The target is a DNA-binding MarR family transcriptional regulator from Nonomuraea.

Target sequence: MAPDNNSPANVSSTYDSVDTHLARWRGKAPYDERVEAIITRMQLLVKHVRQAKEAALAEVGIQDFEFETLHRLVSRSSRQATPSELASELMISPAGMTGRIDTLEKAGLVRRVRSEEDRRRVDVELTDKGHELWAAAMAVRATAEAEMLRALAPEERETLDELLKRMLISVESRA

Starting minibinder: KRLSKEQLLRVFVRIYRMSQREARLSAKDGNKKEAETFKGAAAYFLSIAKSYAKRNGLDLEKVLAE

All structures and binding outcomes described here come from computation, and none has been measured.

The first design, R14F + E34Q, is predicted to impair binding severely. In the starting binder, R14 on helix 1 forms a salt bridge with target E59, and E34 on helix 2 pairs with target R150 and R157. With both charges removed, the model cannot place the binder reliably. Lost charge pairing is a plausible cause, though either mutation could be responsible.

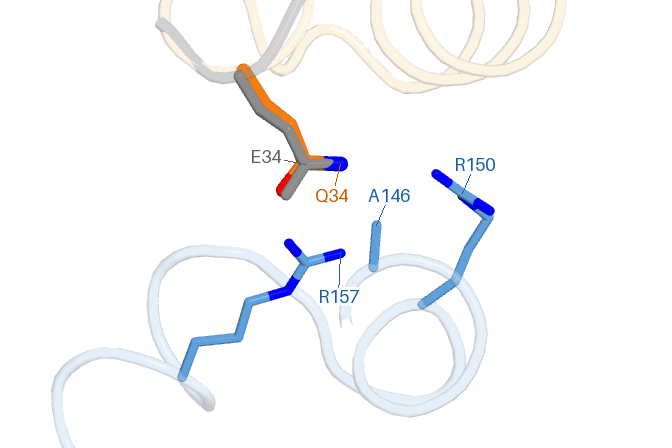
E34Q, overlaid on the earlier pose, with the old side chain in gray, the new one in orange and target A146, R150 and R157 in blue. The close-ups each come from a single predicted structure, whose polar contacts are dashed; only those that persist from model to model count as bonds in the text.

L8Q + F38L is expected to reduce affinity. Binder L8 rests against target L133, while F38 covers target A142, T143 and A146. The polar Q8 only grazes target V60 and L133, and the smaller L38 finds no lasting partner, suggesting poorer hydrophobic packing at both sites. The starting design remains the running best.

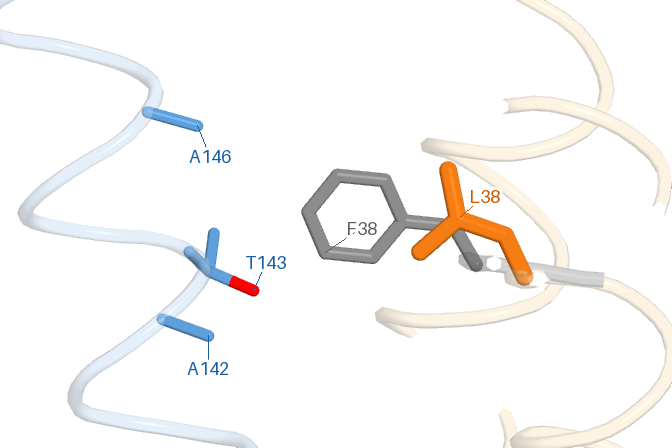
F38L beside target A142, T143 and A146.

With E34P + I48M, the design is far less likely to bind, by the model, and is dropped. The mutations remove the carboxylate that pairs with target R150 and R157 and replace the isoleucine lying against target E132. No dependable complex emerges. Proline may also disturb helix 2, but that cannot be separated from the other changes.

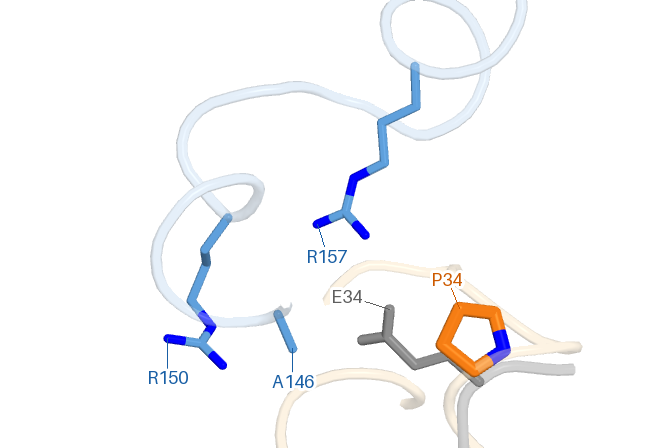
E34P with target A146, R150 and R157.

F38Y + F45L is predicted to impair binding and is not kept. Binder F38 and F45 lie over small side chains along a target helix, with F45 on A135, A136 and A139. Afterward, Y38 only brushes target A146, L45 hardly reaches target A139, and the binder shifts position. This surface seems to suit broad, nonpolar rings.

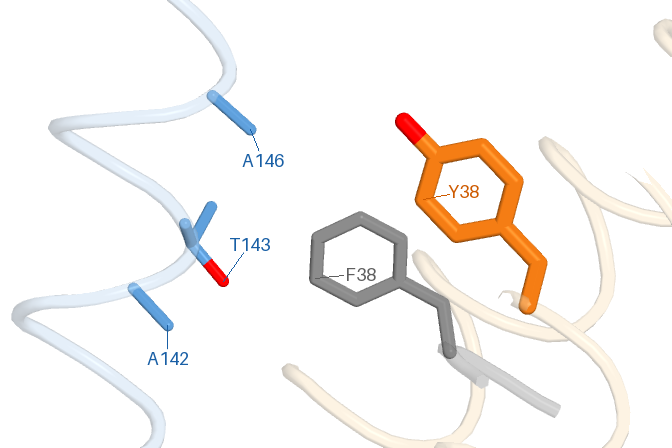
F38Y near target A142, T143 and A146.

M18Q + Y44L leaves predicted binding about the same. Glutamine packs against target T143 as methionine does, while leucine gives up the hydrogen bond from binder Y44 to target H131. Neither the methionine nor that bond appears essential, but the starting design stays in place.

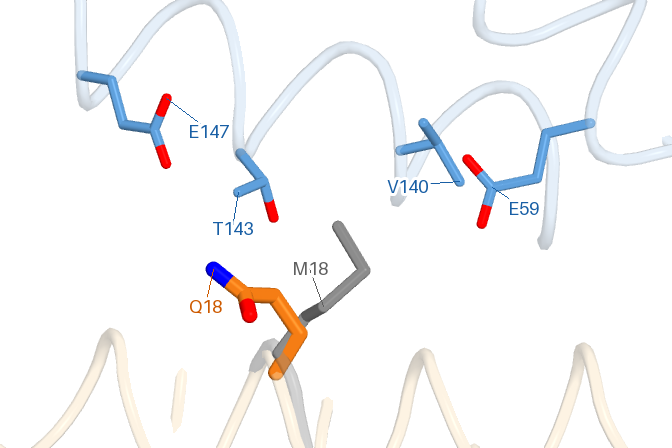
M18Q among target E59, V140, T143 and E147.

On its own, L25E is expected to reduce affinity, and it is discarded. Binder L25 leans on target R150. Glutamate could in principle pair with that arginine, yet it makes no persistent target contact, and binder D29 stops packing there too. The cost may lie in lost packing, with no new salt bridge to compensate.

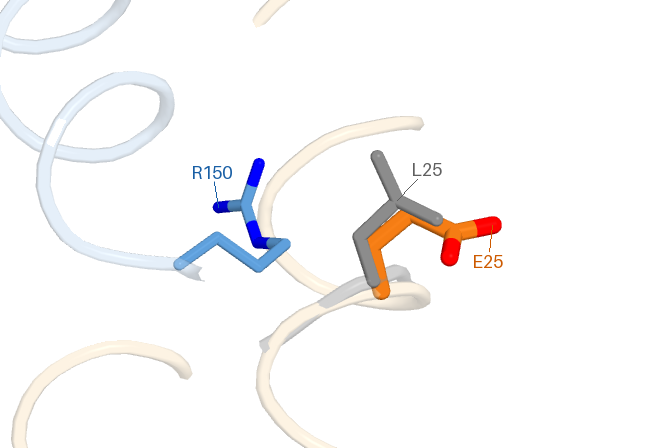
L25E and target R150.

M18I + E22W is less likely to bind, by the model, and is also set aside. I18 keeps the contact with target T143. W22 lies against target T143, E147 and R150, removing an acid close to E147 but also the salt bridge from binder E22 to R150. That bridge may be worth more than the ring's packing, although the isoleucine could contribute to the loss.

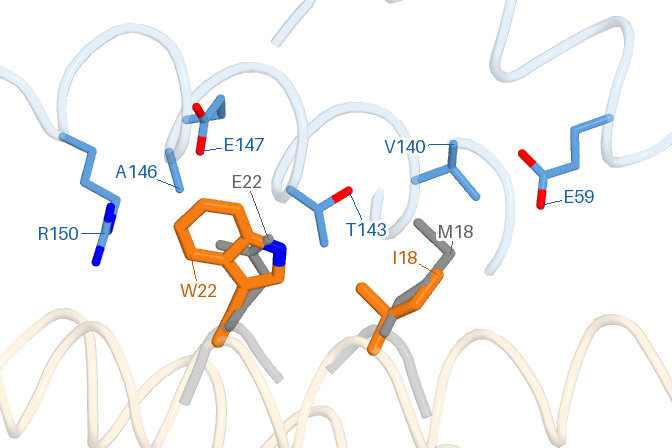
M18I + E22W with target E59, V140, T143, A146, E147 and R150.

K5N is predicted to improve binding and becomes the running best. Binder K5 has no stable target contact, whereas N5 just reaches target K129. Elsewhere, binder F38 loses its contact with target A142. Removing a positive charge near K129 may help, but so light a touch does not fully explain the gain.

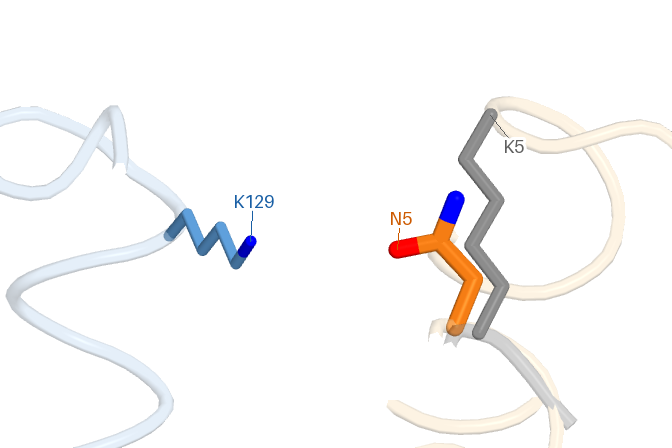
K5N next to target K129.

Added to this new background, F12R + R55H is expected to reduce affinity sharply and is rejected. Binder F12 sits on target E132 and A136, and binder R55 forms a salt bridge with the same glutamate. The variant has no trustworthy bound arrangement. Losing the phenyl ring could matter, as could exchanging arginine for a shorter, mostly neutral histidine.

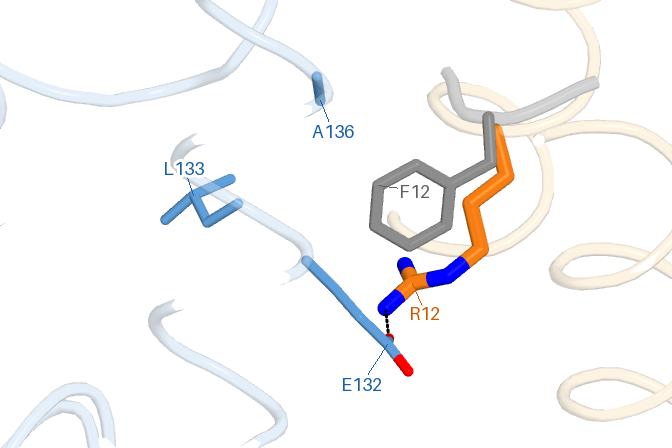
F12R with target E132, L133 and A136.

F45Y makes the design much less likely to bind, by the model, so phenylalanine stays. Tyrosine still covers target A135 and A139 and adds a hydrogen bond to the A135 backbone, but it loses A136. Binder L3 also leaves target G61, and binder Y44 loses its bond to target H131. The alanine patch apparently accommodates a hydroxyl poorly, even with a hydrogen bond available.

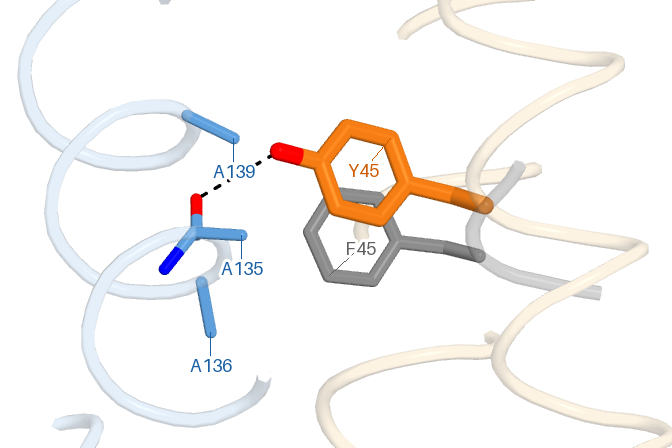
F45Y against target A135, A136 and A139.

L25K + Y52F is expected to enhance affinity, and both mutations are carried forward. In the running best, binder L25 no longer holds a steady contact, whereas K25 packs against target R150 despite their like charges. Binder Y52 grazes target K129 and E132, F52 grazes only E132, and binder N5 gains a hydrogen bond to K129. Either the packing or that bond could account for the benefit, so neither mutation can claim it alone.

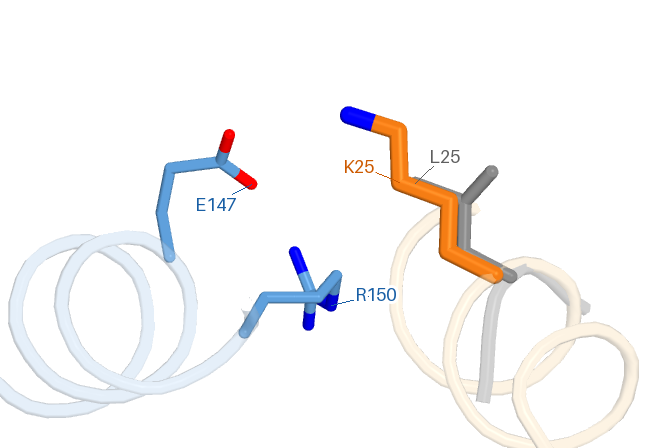
L25K beside target E147 and R150.

F12H + Y44L is predicted to impair binding greatly and goes no further. H12 retains the contact with target E132 but loses A136, L44 cannot hydrogen bond to target H131, and binder L8 comes away from target L133. Since Y44L is tolerated alongside M18Q, suspicion falls on the smaller, more polar ring at position 12, though this design does not isolate it.

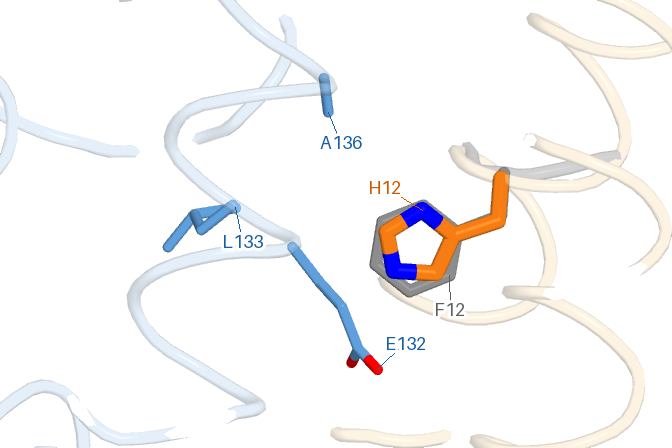
F12H near target E132, L133 and A136.

With R2Y, affinity is expected to fall, and the running best is unchanged. R2, in the binder's N-terminal loop, forms a salt bridge with target E66 and rests on target A107. Tyrosine contacts both and hydrogen bonds to E66, but a neutral donor seems a poor substitute for the charge pair. The bond from binder N5 to target K129 also disappears.

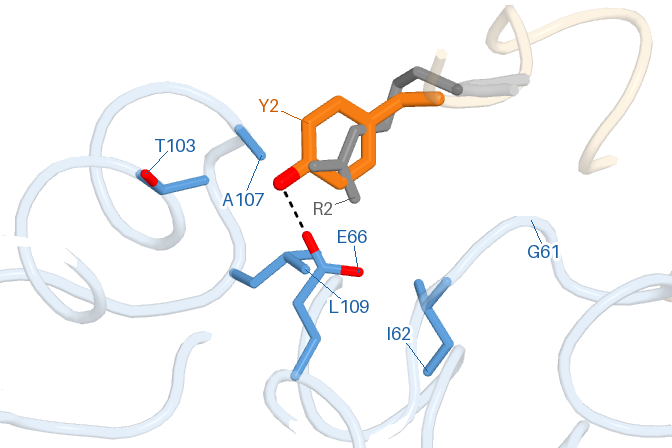
R2Y among target G61, I62, E66, T103, A107 and L109.

By the model, R14Y + Y44I is far less likely to bind, and it is not retained. The mutations remove the salt bridge to target E59 and the hydrogen bond to target H131, leaving the binder's placement too uncertain to read new contacts. The resemblance to R14F + E34Q suggests a need for arginine at position 14, although each design carries another mutation.

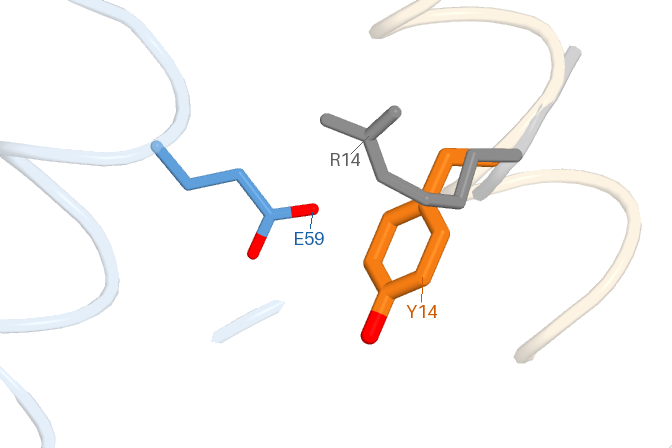
R14Y, superimposed on the earlier pose, with target E59.

M18Q + Y44E is predicted to improve binding and becomes the running best. Q18 preserves the packing against target T143, while E44 trades the hydrogen bond to target H131 for a glancing contact with target A135. The neutral result for M18Q + Y44L hints that glutamate matters, but the backgrounds differ, and the contacts offer no clear explanation.

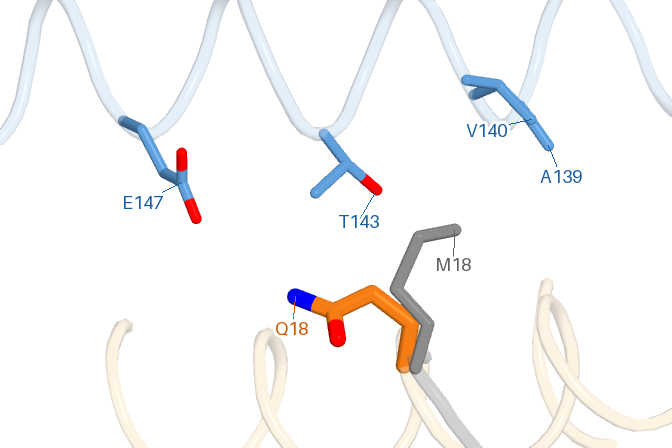
M18Q with target A139, V140, T143 and E147.

D29S + F38Y has little effect on expected affinity and is not adopted. Neither aspartate nor serine at binder position 29 engages the target consistently here. Binder F38 packs against target T143 and A146, which Y38 only skims, so the looser contact carries no evident net penalty in this pairing.

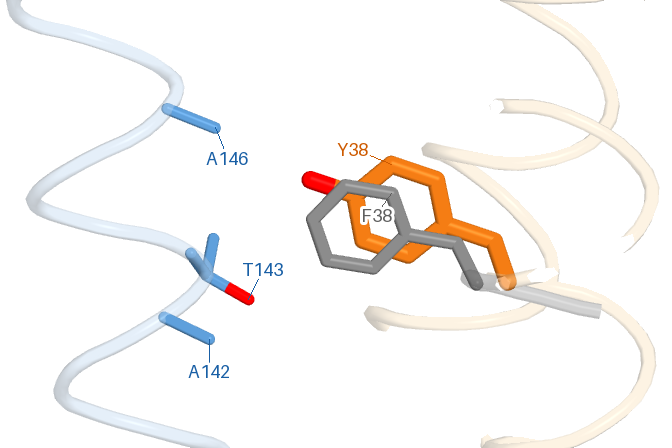
F38Y alongside target A142, T143 and A146.

The best design overall carries K5N + M18Q + L25K + Y44E + Y52F. By the model, it is far more likely to bind than the starting design, and its interface is predicted with confidence.

Final sequence: KRLSNEQLLRVFVRIYRQSQREARKSAKDGNKKEAETFKGAAAEFLSIAKSFAKRNGLDLEKVLAE

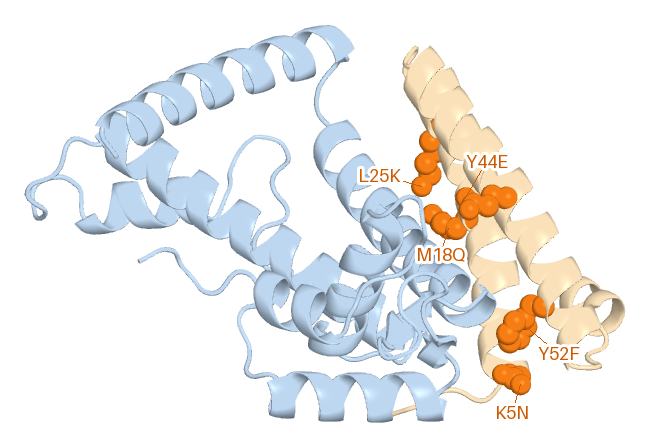
The final complex, with the target in pale blue, the binder in pale orange and the side chains that differ from the start as orange spheres.

Against this target, the predictions favor a nonpolar binder face laid along the target helix running through L133 to A146. Binder L8, F12, I15, F38 and F45 supply that face. The case for phenylalanine is clearest at position 45 and suggestive at 12, while position 38 tolerates tyrosine in one pairing. Around this core, the predictions favor complementary charges: binder R2 with target E66, R14 with target E59, R55 with target E132, E22 with target R150, and E34 with target R150 and R157. Of these charged positions, only R2 is tested alone.

At the binder's margins, the model prefers asparagine at position 5, lysine at 25 together with phenylalanine at 52, and glutamine at 18 together with glutamate at 44. It disfavors glutamate at 25 and, in general, designs that shrink the core rings or exchange salt bridges for aromatic bulk. A new hydrogen bond is not expected to pay for lost core packing or a lost charge pair.